Researcher: A loop tryptophan stands out among the mostly helical residues of this site on a SpoIIAA-like protein from Actinomycetota. The binder is a nanobody, numbered sequentially along its chain.

The target sequence is: MLKRISGMPAGTFGFEAIGKVDDDDVEDTVAPVLRNHIAQGGKVRVLYLLGPRMRKYEADAFGEKVRSVAHHPSAYEKVAVVTDEEWLRPALRVLSVLAPGQIRGFPVSALDAAKSWVSEGFEERGRPLTTP

The starting binder is: DVQLVESGGGLVQAGGSLRLSCAASGFTDDISFMYWGRQAPGKGREWVSGILVDYNAKAYASSVKGRFTISRDNAKNTLYLQMNNLKPEDTALYYCAKLDWSKKGAKYYWGQGTQVTVSS

Modeller: All the structures and outcomes here come from computation, not from experiment.

Researcher: Each trial modifies the incumbent, the best design so far. Describe the change in predicted affinity from G50P, in CDR2.

Modeller: Predicted affinity falls sharply. Binder G50 only grazes target V94, and with proline there is no reliable model of the complex. The position may have little room, or may need glycine's backbone freedom.

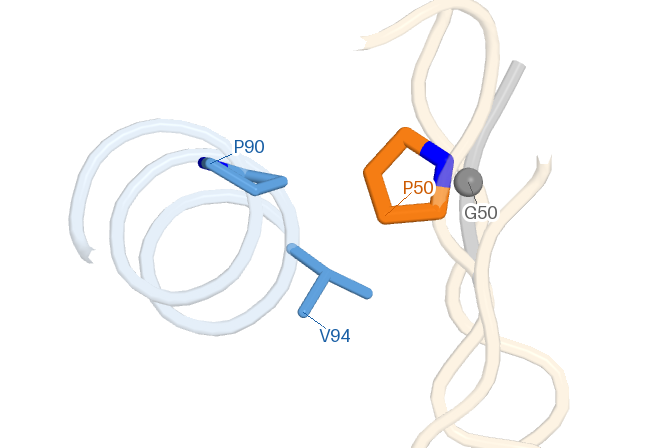
G50P near target P90 and V94, with the old side chain gray, the new one orange and target residues blue. The close-ups each come from a single predicted structure, whose polar contacts are dashed; the text goes by what most predictions agree on, which may be fewer bonds.

Researcher: Does I31L, in CDR1, make the association less stable?

Modeller: No, the modelled association becomes more stable, and this variant is the new incumbent. Isoleucine rests against target G63, whereas leucine reaches target F62 and V66. Branching farther from the backbone may suit those hydrophobic helix residues. The gain comes although binder D30 loses its salt bridge to target R67, and binder F33 its contact with V66.

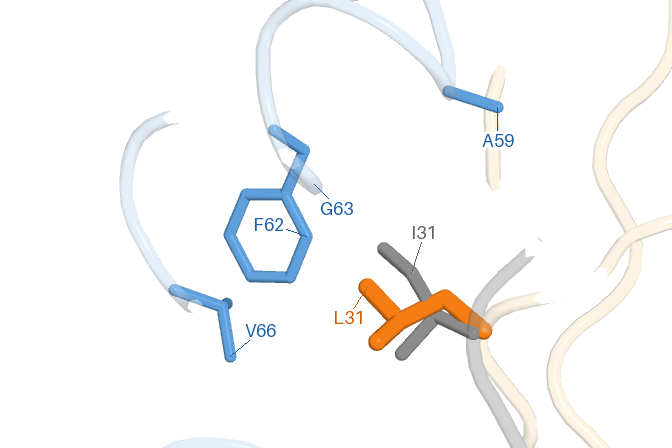
I31L beside target F62, G63 and V66.

Researcher: Does the Y108L variant, altered in CDR3, bind more tightly than the incumbent?

Modeller: Yes, it is predicted to bind more tightly, and it carries forward. Tyrosine lies against target W87 and P90 and hydrogen-bonds to the backbone of target A91. Leucine keeps only W87, but binder Y35 now touches A91 and takes over the bond, while binder Y55 gains target L98. The smaller residue may let its neighbours settle better.

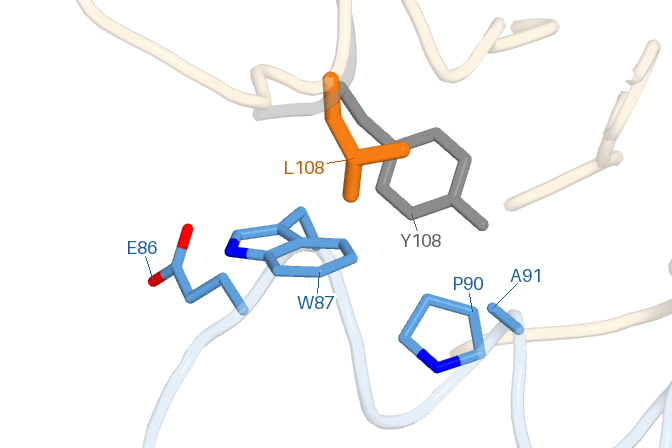
Y108L with target W87, P90 and A91.

Researcher: How do Y35T, K58G and A106V together affect the bound state?

Modeller: The computed bound state is greatly destabilised. In the incumbent, binder Y35 engages target P90 and A91, binder K58 brushes target V97, and binder A106 meets target W87. The variant has no dependable placement. Losing the tyrosine's hydrogen bond could matter, but this trial cannot separate the replacements.

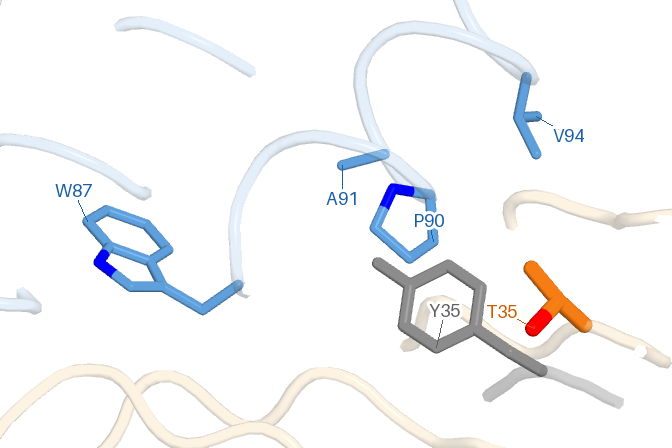
Y35T among target W87, P90, A91 and V94.

Researcher: What's the binding verdict on Y35L alone?

Modeller: Unfavorable: much weaker predicted binding. Leucine at this CDR1 position still meets target P90, but loses both the packing and the hydrogen bond at target A91. Binder L31 also parts from target G63, which it touches in the incumbent, and binder Y55 loses its hydrogen bond to target H71. Hydrophobicity alone seems insufficient here.

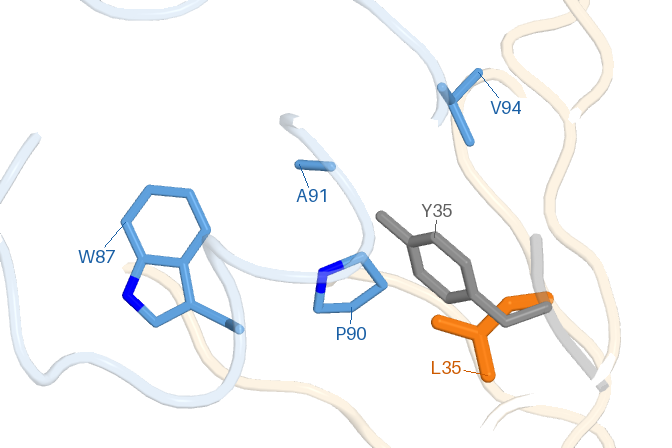
Y35L next to target P90 and A91.

Researcher: How does predicted affinity change with W101F, in CDR3?

Modeller: Predicted affinity holds steady, so the incumbent stays. Tryptophan lies against target E58, A59, F62 and W87. Phenylalanine keeps those contacts and adds target Y57, which suggests that either aromatic ring can cover this patch.

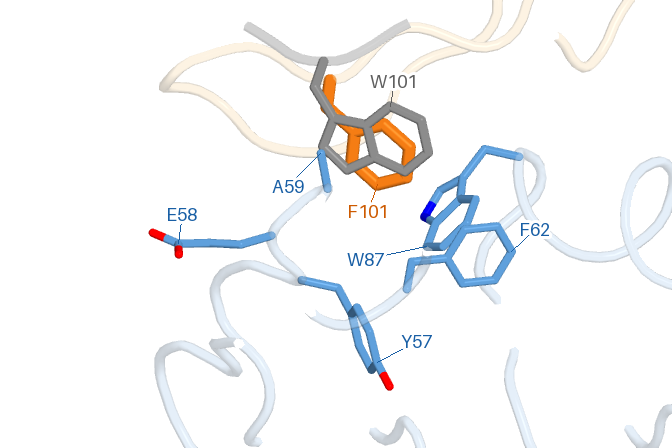
W101F with target Y57, E58, A59, F62 and W87.

Researcher: Does combining G50Y, W101F and A106K make the association less stable?

Modeller: Yes, far less stable in the prediction, with no convincing bound arrangement. Since W101F is tolerated alone, suspicion falls on the others. Tyrosine adds bulk where glycine skims target V94, and lysine puts a charge where alanine meets target W87. Neither effect is isolated.

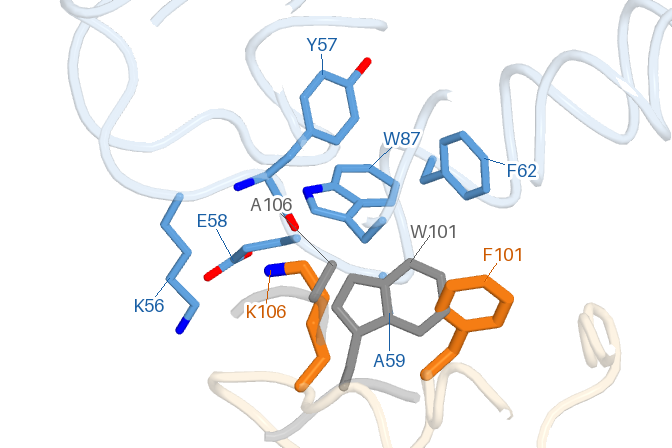
W101F and A106K, laid onto the incumbent's pose, near target E58, F62 and W87.

Researcher: Does a variant with D30S, Y55H and K104Y bind more tightly?

Modeller: No, binding is expected to be much weaker, and the variant cannot be placed with confidence. In the incumbent, binder D30 has no lasting contact and binder K104 hardly reaches target K56. Y55, in CDR2, sits against target A70, H71 and L98 and hydrogen-bonds to H71. The shorter histidine is therefore a plausible cause, though unproven.

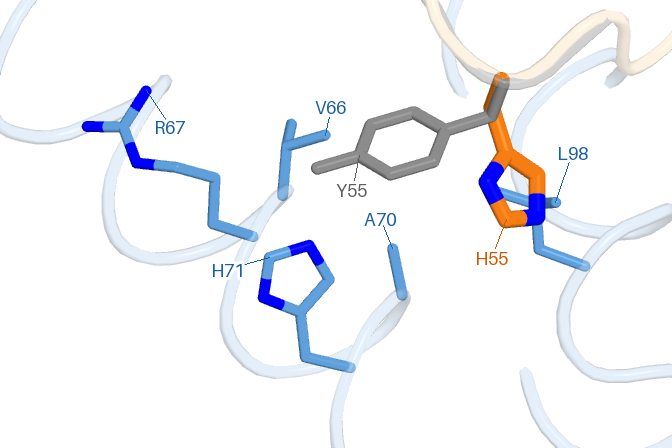
Y55H, superposed on the incumbent's pose, with target A70, H71 and L98.

Researcher: How would you characterise the impact of L31Y, K104Q and A106F?

Modeller: The modelled bound state is destabilised. Binder L31 touches target G63 and V66, but tyrosine finds no steady partner. Glutamine, like lysine, only grazes target K56. Phenylalanine extends from target W87 to Y57, E58, A59 and F62, while binder W101 trades target E58 for G63 and binder Y55 loses its bond to target H71. Broader contact in one place apparently fails to repay losses elsewhere.

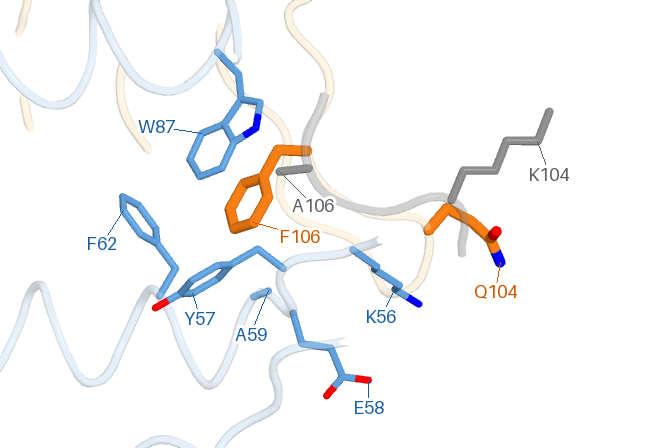
A106F and K104Q near target K56, Y57, F62 and W87.

Researcher: What's the verdict on F33I, in CDR1?

Modeller: Unfavorable: predicted binding is far weaker. Phenylalanine nestles among target F62, V66, A91, V94 and L95, a hydrophobic helical surface. Isoleucine merely brushes F62, A91 and V94, probably lacking the ring's reach. The binder also loses the L31 contact with target G63, the Y55 bond to target H71 and the A57 contact with target L98.

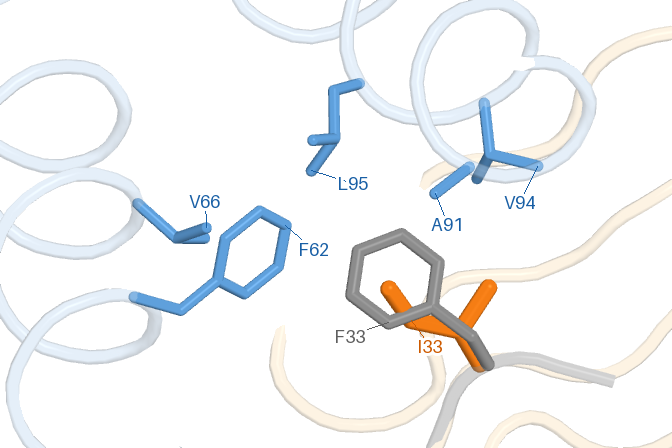
F33I among target F62, V66, A91, V94 and L95.

Researcher: Describe what F33D does to predicted affinity.

Modeller: It falls steeply, and no trustworthy complex emerges. Aspartate removes the ring and would bury a charge in that same nonpolar patch, which is likely to be costly.

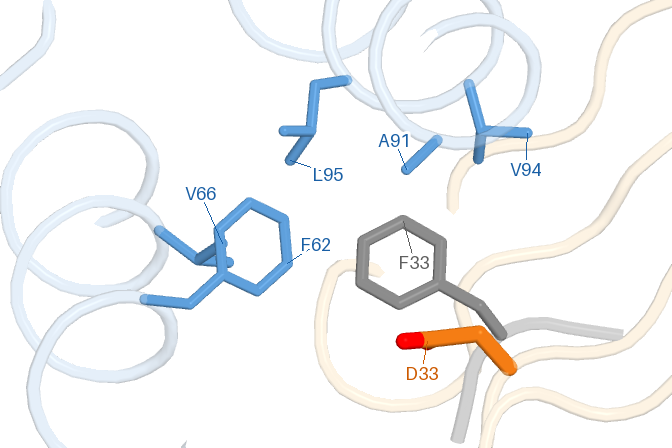
F33D, laid onto the incumbent's pose, with target F62, V66, V94 and L95.

Researcher: Do D29S, L31I and K103E make the association less stable?

Modeller: No, the computed association becomes more stable, and all three enter the incumbent. Binder position 29 makes no steady contact either way. Isoleucine touches target F62 and G63, where leucine touches G63 and V66. Binder position 103 keeps its backbone hydrogen bond to target K56, and glutamate may suit that positive neighbour better than lysine does. The contacts do not explain the gain, particularly as leucine is preferred in the earlier single replacement.

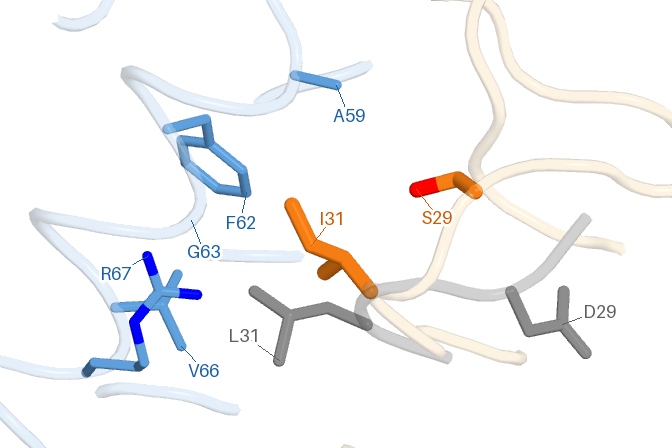
L31I and D29S with target F62, G63, V66 and R67.

Researcher: Does restoring tyrosine with L108Y give tighter binding?

Modeller: No, predicted binding is much weaker. Tyrosine keeps target W87 and regains target P90 and the bond to the A91 backbone. Binder Y35 loses that bond, and binder Y55 loses target L98. This mirrors the Y108L trial and suggests that the two tyrosines compete for one backbone partner.

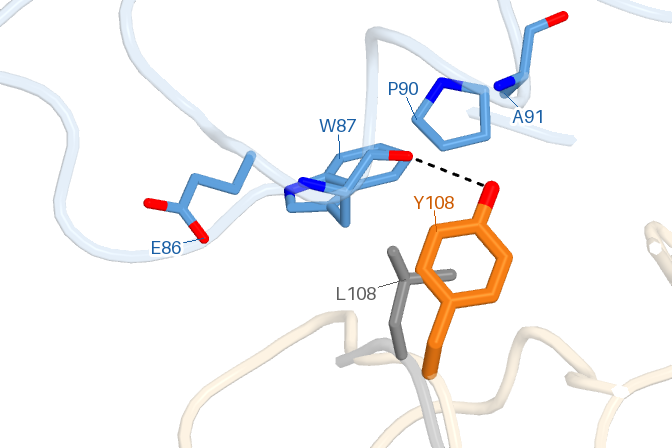
L108Y beside target W87, P90 and A91.

Researcher: What is the impact of F33Y, A59S and L99R on the bound state?

Modeller: It is strongly destabilised in the model, leaving no reliable pose. Each replacement adds polarity at a hydrophobic contact: binder F33 in its helical patch, binder A59 against target V94, and binder L99 against target W87. Any of them could contribute.

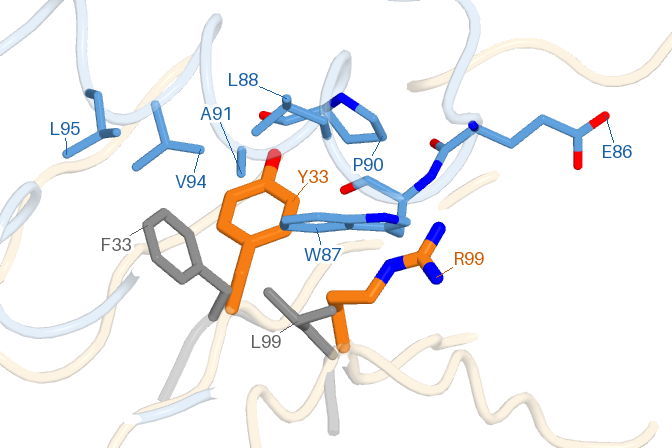
F33Y and L99R, superposed on the incumbent's pose, near target W87, A91, V94 and L95.

Researcher: What's the binding verdict on W101F, G105K and L108Q, all in CDR3?

Modeller: Unfavorable: much weaker binding is expected. In this incumbent, binder W101 hydrogen-bonds to the backbone of target Y57. Phenylalanine loses that bond and target E58, keeps A59 and F62, and gains W87. The new lysine grazes target R55 and K56, both positive, where glycine grazes only K56. Glutamine still meets target W87 but is more polar than leucine. Binder W47 gains target P90, while binder Y55 loses target L98. No single replacement can be blamed.

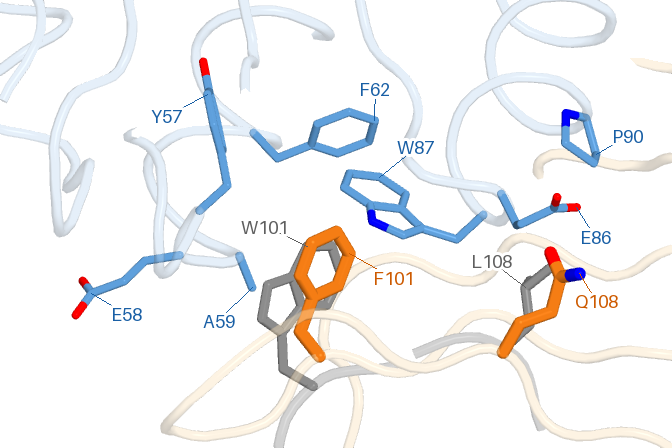
W101F and L108Q with target Y57, E58, F62 and W87.

Researcher: Describe the change in predicted affinity from L108R.

Modeller: Predicted affinity drops a long way, and the binder's placement becomes uncertain. Arginine can stack on tryptophan, but beside target W87 its length and charge seem to fit much less well than leucine.

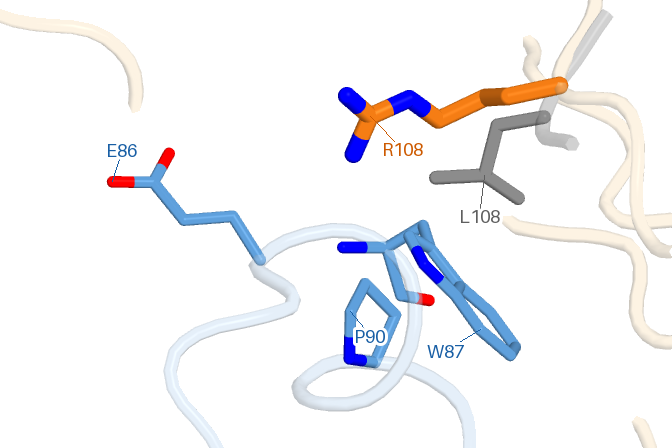
L108R near target E86, W87 and P90.

Researcher: Which design ranks highest overall?

Modeller: The incumbent carrying D29S, K103E and Y108L, with position 31 back at isoleucine. Its predicted binding is far better than the start's, and its interface is modelled with confidence.

Its sequence is: DVQLVESGGGLVQAGGSLRLSCAASGFTSDISFMYWGRQAPGKGREWVSGILVDYNAKAYASSVKGRFTISRDNAKNTLYLQMNNLKPEDTALYYCAKLDWSEKGAKLYWGQGTQVTVSS

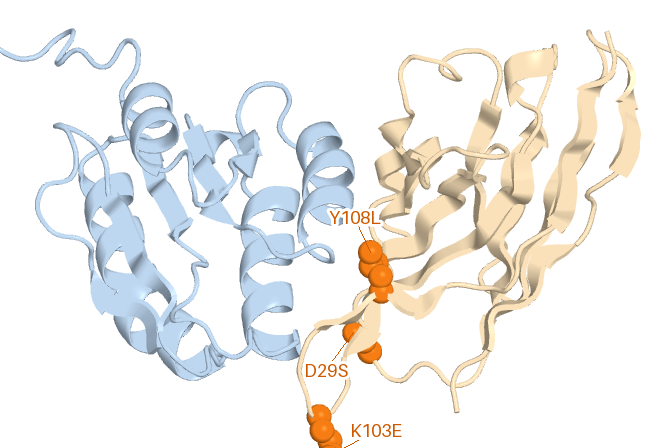
The whole final complex, with the target pale blue, the binder pale orange and side chains that differ from the start as orange spheres.

Researcher: What does this target want from a binder?

Modeller: The predictions favor aromatic binder residues along the helices: F33 in the hydrophobic patch around target F62 and V94, Y35 bonding to the target A91 backbone and, on less direct evidence, Y55 bonding to target H71. Around target W87 they favor nonpolar binder residues, most clearly L108, alongside L99 and A106. Binder position 101 takes tryptophan or, in at least one setting, phenylalanine, and position 31 takes leucine or isoleucine. Binder W47, A57 and A59 cover the target helix from R93 to L98, while the backbone of binder E103 holds target K56.

In the binder, the predictions argue against removing the ring at 33 or 35, putting proline at 50, or placing tyrosine or arginine at 108. Combined replacements also caution against bulk at 50 and polarity at the hydrophobic contacts. Extra contacts at one position may not pay if they displace good ones elsewhere.